Student: Which surface does this minibinder cover on the flagellar protein FlbD from Bacillales?

The target sequence is: MIKVTRLNGKCFHINALYIDTVESLPDTTITFTNNKKIVVLEKEEEMVEAIIQFYRTVNILGFRNDVEEGT

The starting binder, 76 residues long, is: SNPSSRDRRLHLGALEVVREMVRELERRDRELAREARRVIRRMERVSDDAPREEFRIGTRLGRDFLIKAIDKAQQQ

The predicted pose of the binder on its target:
């Protein structure tokens, strides 16, 4: 789940596995795989990074230890 | 904003995650690892200058595989 903020300031969570596109129009607009759209306050580049990080987090690898752990 | 850049980054991010899963799956579930490799091959066919829709399709393949893999892991 990714926390996002609607234009009215209210926060909610979305499942990034169902995000299809992220665009600035001019506010960040998220289109889901069912073609529904929401507009959020977070910047598009922030959303892109959050989505990628979410993919890593929900990955069954559980190896969030950056390559630097070495344990 | 740069639409091709963001779609390409999402595609690459999903692809990298599936690649990491293959390394783990080779020891745990060889059939699922084989499926992951097919997904990777499909995603790698998308060129750097592909239309946005091709990146979106590739990302969807990766996401669908992630959902399947997570679901299987939770059945343990």
């Amino acid at each position: 789940m990714i926390k996002v903020t609607r234009l009215n300031g209210k926060c909610f969570h979305i499942n990034a596995l169902y995000i299809d596109t992220v665009e600035s129009l001019p506010d960040t607009t998220i289109t889901f795989t069912n073609n529904k759209k929401i507009v959020v306050l977070e910047k598009e580049e922030e959303m892109v990074e959050a989505i990628i990080q979410f993919y890593r987090t929900v990955n069954i690898l559980g190896f969030r230890n950056d390559v630097e752990e070495g344990t | 904003s740069n639409p091709s850049s963001r779609d390409r980054r999402l595609h690459l991010g999903a692809l990298e995650v599936v690649r990491e899963m293959v390394r783990e799956l080779e020891r745990r579930d060889r059939e699922l690892a084989r499926e992951a490799r097919r997904v990777i091959r499909r995603m790698e066919r998308v060129s750097d200058d592909a239309p946005r829709e091709e990146f979106r399709i590739g990302t969807r393949l990766g996401r669908d595989f992630l959902i399947k893999a997570i679901d299987k892991a939770q059945q343990q």

Tutor: Its first and third helices cover a hydrophobic patch that includes target Leu17, Val48, Ile51, Tyr55 and Val58, bordered by acidic residues such as Asp20 and Glu44. All structures and binding effects here are computed, not measured.

Student: What does V22A do to binding?

Tutor: Nothing, as predicted. Neither valine nor alanine at this position in binder helix 1 keeps in contact with the target. The starting design remains the parent, the best so far, from which the next candidate is made.

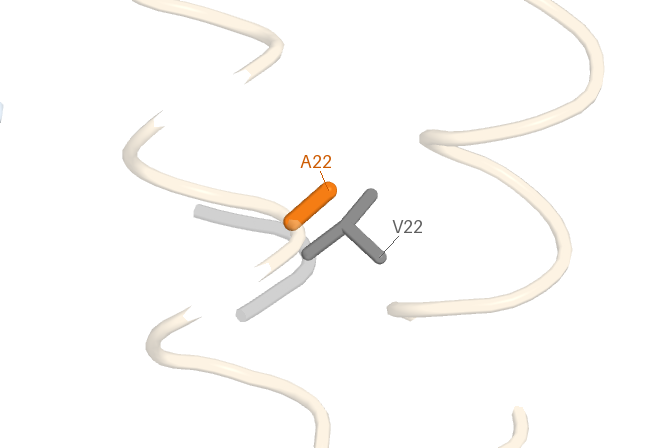
V22A has no target residue near enough to draw; close-ups show the old side chain in gray, the new in orange and target residues in blue. These views use one predicted model apiece and draw its polar contacts as dashes; the text counts only contacts that most of the models share.

Student: Would the L66M candidate outcompete the parent?

Tutor: Yes, it is predicted to, and it becomes the parent. In binder helix 3, leucine meets only target Tyr55, while methionine also reaches Leu17 and Val58. Its longer, flexible chain may fit this hydrophobic patch better, though salt bridges elsewhere also rearrange.

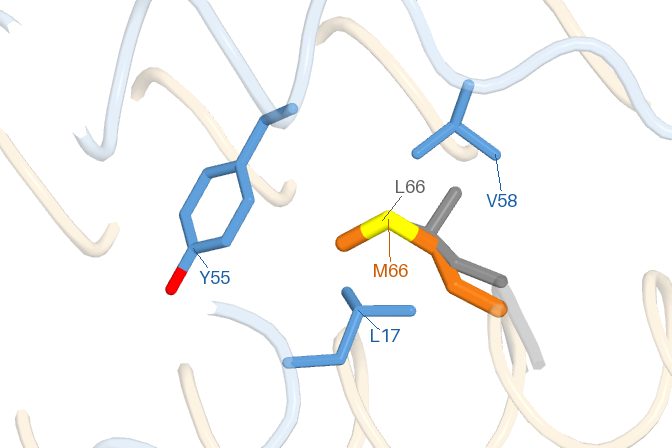
L66M is shown with target Leu17, Tyr55 and Val58.

Student: Does I70Y bring stronger binding?

Tutor: No, predicted binding weakens. The tyrosine, in binder helix 3, keeps isoleucine's contact with target Val58 and adds Leu61, so the contacts do not explain the decline.

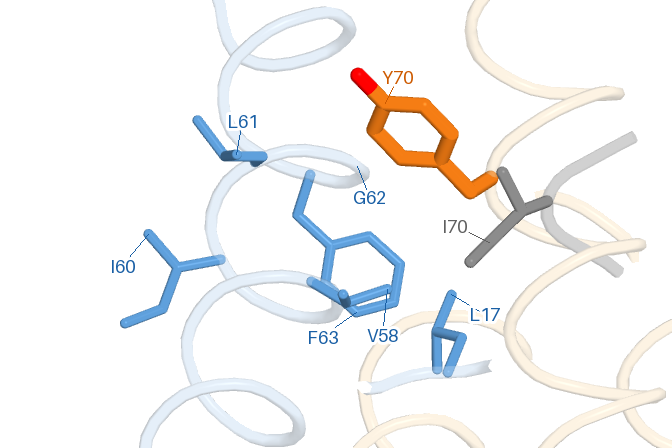
I70Y is shown with target residues including Val58, Ile60 and Leu61.

Student: Briefly, T59F and binding?

Tutor: It impairs predicted binding. Binder Thr59 only grazes target Tyr55, whereas phenylalanine rests against it. However, binder Ala14 loses its contact with that ring, and binder Arg63 loses its hydrogen bonds to the backbone of target Leu17 and Ile19. The added bulk may unsettle its neighbours.

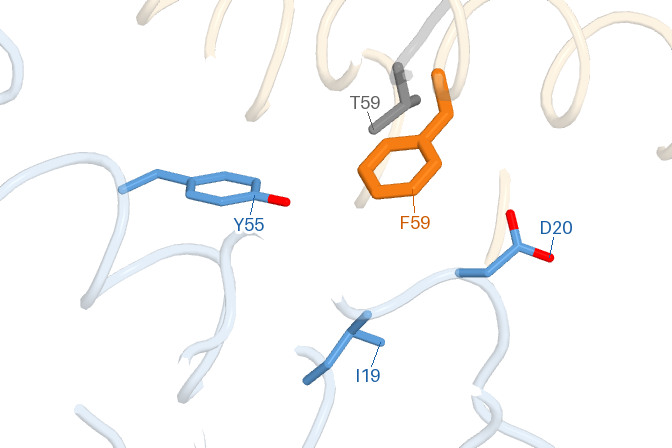
T59F is shown with target Ile19, Asp20 and Tyr55.

Student: What is your a verdict on M66Y?

Tutor: Decline, and the predicted drop is large. Tyrosine retains methionine's contacts with target Leu17 and Val58 but loses Tyr55, which both leucine and methionine reach. A rigid ring probably fits here less well than an aliphatic chain.

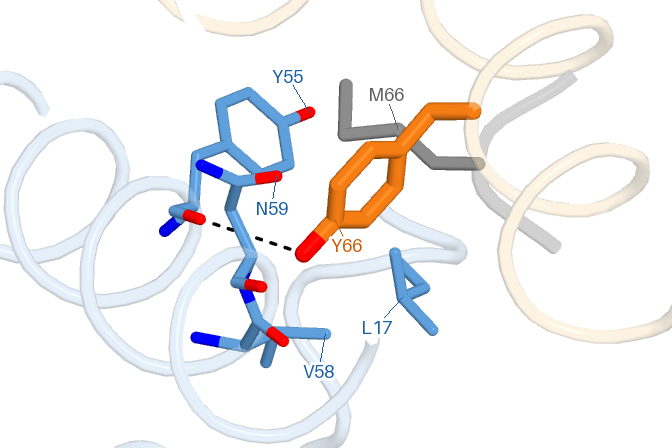
M66Y is shown with target Leu17, Tyr55, Val58 and Asn59.

Student: Would R9I beat the parent to the target?

Tutor: No, it is expected to lose. Arg9, in binder helix 1, forms salt bridges with target Glu45 and Glu49 and leans on Ile52. Isoleucine merely brushes target Val48 and Ile52, suggesting that this acidic edge suits a long, positive side chain.

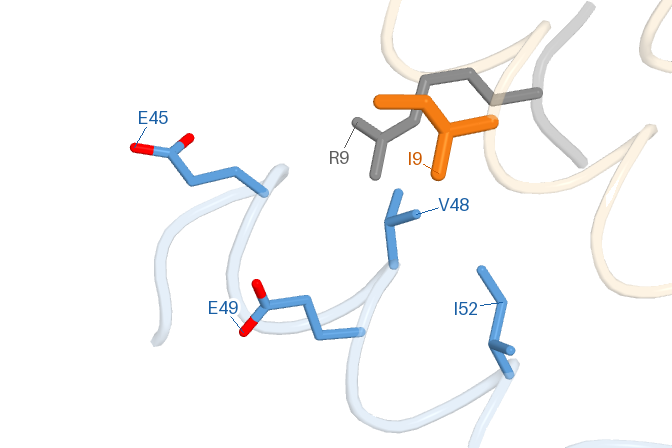
R9I is shown with target Glu45, Val48, Glu49 and Ile52.

Student: Does E24S strengthen binding?

Tutor: No, modelled binding about matches the parent's. Binder Glu24 has no lasting target contact in this parent, and serine only skims target Asn59 and Arg64. The mutation is not kept.

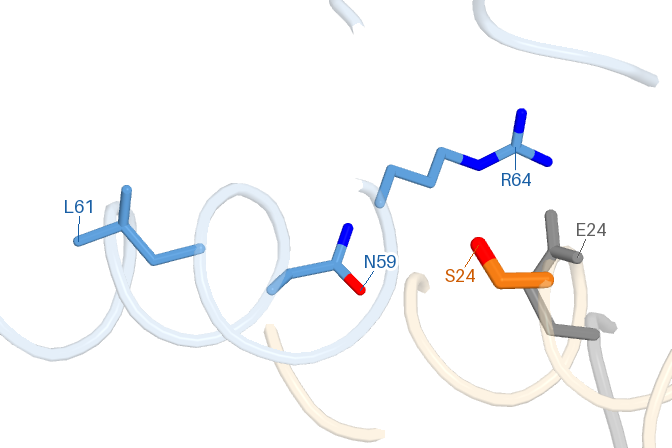
E24S is shown with target Asn59, Leu61 and Arg64.

Student: Describe the effect of A14E.

Tutor: Decline, predicted to be severe. Ala14, in binder helix 1, sits against target Tyr55. With glutamate, the binder cannot be placed reliably, so its new contacts are unknown. A larger, charged group probably cannot fit so close to the ring.

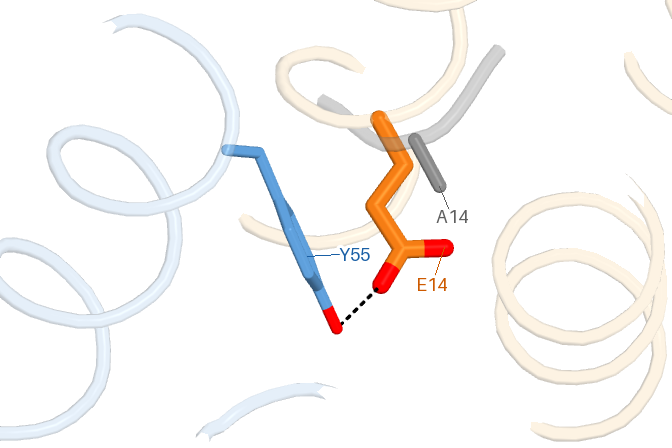
A14E is shown with target Tyr55.

Student: In short, R28K and binding?

Tutor: No appreciable effect is predicted, so the parent stays. Binder Arg28 makes no persistent target contact, and lysine hardly reaches target Phe63. This swap preserves the charge at what appears to be a peripheral position.

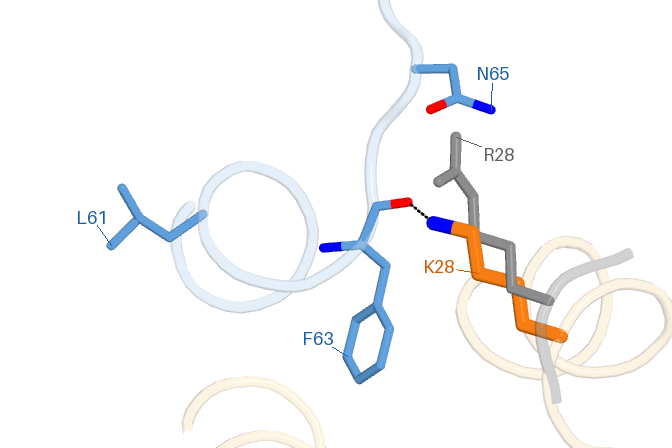
R28K is shown with target Leu61, Phe63 and Asn65.

Student: Would R56N outcompete the parent?

Tutor: No, it is predicted to lose. Arg56, in binder helix 3, forms a salt bridge with target Asp20 and lies against Thr21. The shorter, neutral asparagine retains only a faint touch on Thr21, which plausibly accounts for the loss.

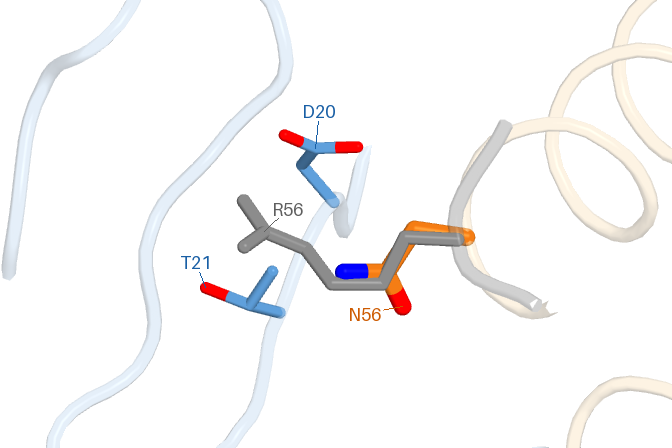
R56N is shown with target Asp20 and Thr21.

Student: Does L10Y give tighter binding?

Tutor: No, computed binding is far weaker. Leu10, in binder helix 1, nestles among target Val48, Ile51 and Ile52. No trustworthy arrangement emerges with tyrosine, whose ring and hydroxyl may be too bulky and polar for that spot.

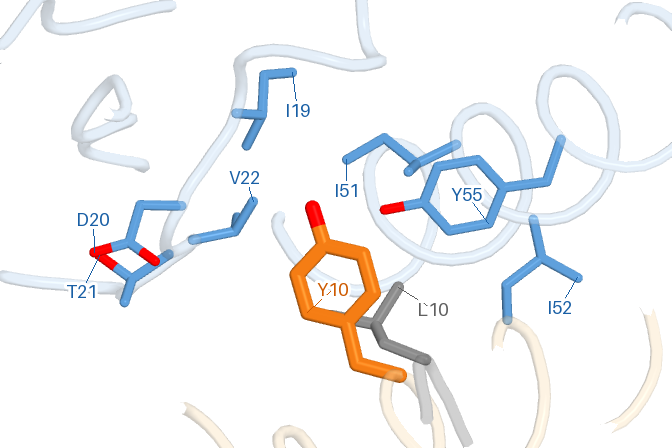
L10Y is shown with target residues including Val22, Ile51, Ile52 and Tyr55.

Student: Briefly, what does R56A do?

Tutor: It impairs predicted binding. Alanine gives up the arginine's contacts with target Asp20 and Thr21. Binder Arg60 takes up a salt bridge with Asp20, apparently without making up the difference. As with asparagine, lost reach and charge are the likely cause.

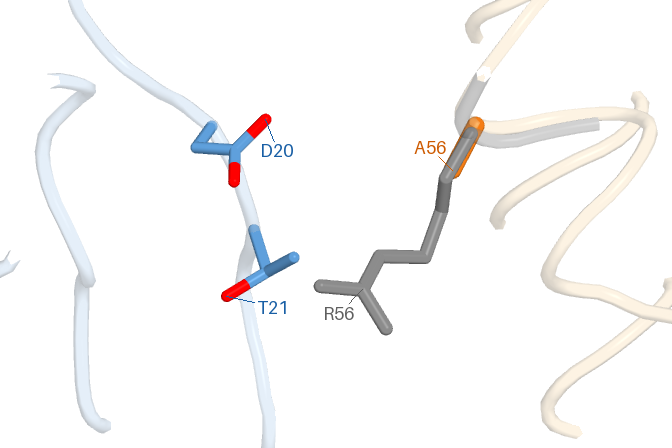
R56A is shown with target Asp20 and Thr21.

Student: A verdict on V17A?

Tutor: Improvement, predicted to be large, and this candidate becomes the parent. Valine and alanine in binder helix 1 both contact target Tyr55, so the contacts do not explain the gain. Alanine favors helices more than the branched valine does, and its smaller size might ease crowding.

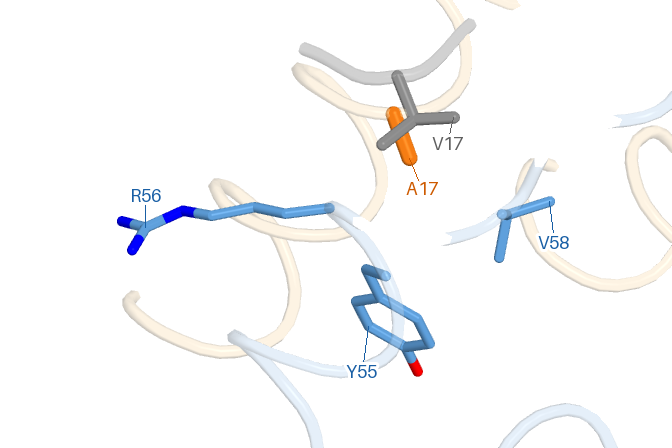
V17A is shown with target Tyr55, Arg56 and Val58.

Student: Would R63L outcompete that parent?

Tutor: Yes, it is expected to, and it is carried forward. Binder Arg63 contacts target Leu17 and Tyr55, pairs with Asp20, and hydrogen-bonds to the backbone of Leu17 and Ile19. Leucine keeps only the nonpolar contacts, while binder Arg60 takes over the backbone bonds and binder Met66 loses target Leu17. Leucine may suit the hydrophobic patch better when a neighbour supplies the polar bonds.

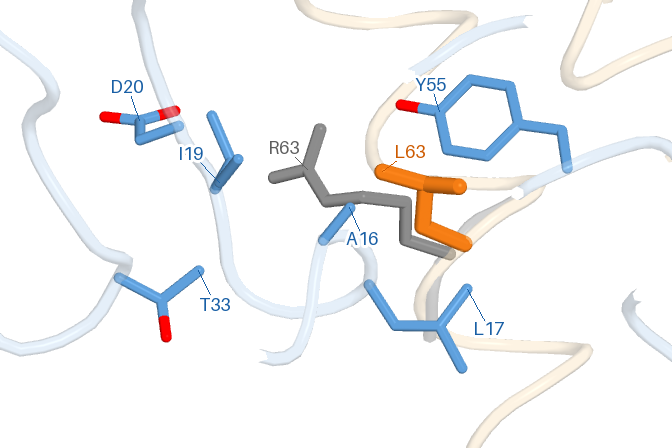
R63L is shown with target residues including Leu17, Ile19, Asp20 and Tyr55.

Student: Does L25P bring stronger binding?

Tutor: No, modelled binding weakens. Binder Leu25 touches target Ile60 and proline does not, while binder Glu24 also loses its hold on target Asn59 and Ile60. Proline lacks the backbone hydrogen that a helix uses, so it probably distorts this part of helix 1.

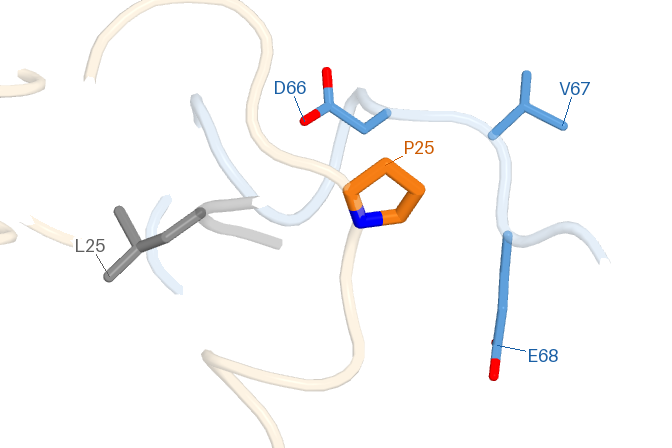
L25P is shown with the old binder laid onto the new pose, near target Asp66, Val67 and Glu68.

Student: Briefly, E24Q and binding?

Tutor: Essentially no effect is predicted, and the parent stays. Like binder Glu24, glutamine lies against target Ile60 and hydrogen-bonds to its backbone, though the contact with target Asn59 goes. The negative charge seems dispensable.

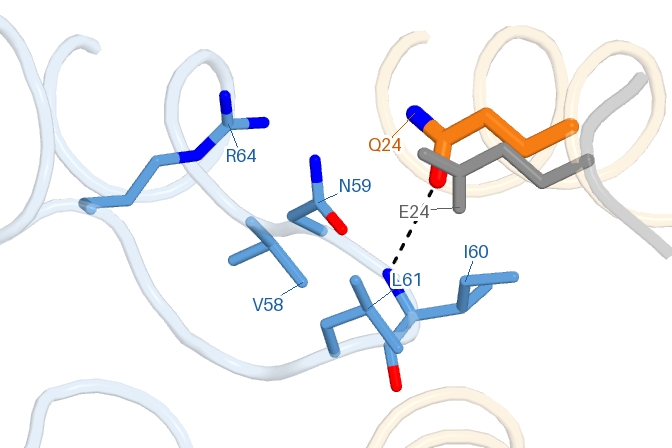
E24Q is shown with target residues including Asn59, Ile60 and Arg64.

Student: Which design is best overall?

Tutor: The V17A/R63L/L66M candidate, predicted to bind far better than the start.

Its sequence is: SNPSSRDRRLHLGALEAVREMVRELERRDRELAREARRVIRRMERVSDDAPREEFRIGTRLGLDFMIKAIDKAQQQ

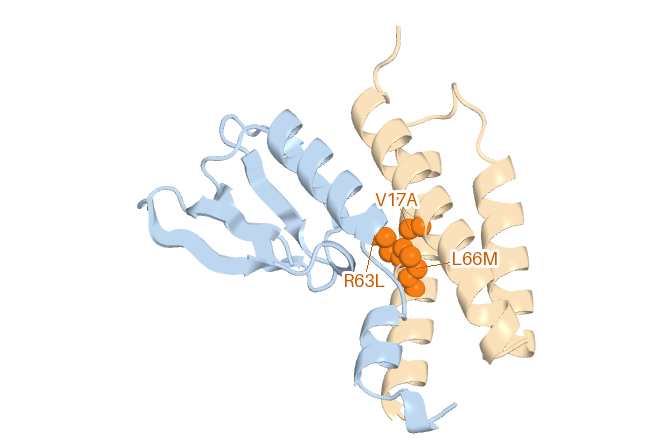
The final complex shows the target in pale blue and the binder in pale orange, with the V17A/R63L/L66M side chains as orange spheres.

Student: What does this target want from a binder?

Tutor: The predictions favor a compact nonpolar centre: small side chains at binder positions 14 and 17 against target Tyr55, binder Leu10 against target Val48 and Ile51, and binder Leu63 and Ile67 over target Leu17. Methionine fares best of the residues tried at binder position 66, although it is not among the final design's steady contacts. Binder Met21, Leu25 and Ile70 gather around target Ile60.

At the rim, they favor arginines. Binder Arg6 and Arg9 pair with target Glu44 and Glu45 respectively, and binder Arg60 bonds to the target backbone. Binder Arg56 beats both its replacements, though its salt bridge is absent from the final complex. Binder positions 22, 24 and 28 tolerate the mutations tried.

The predictions argue against the aromatic rings tried at binder positions 10, 59, 66 and 70, glutamate at 14, proline at 25, and shorter, neutral side chains at 9 and 56.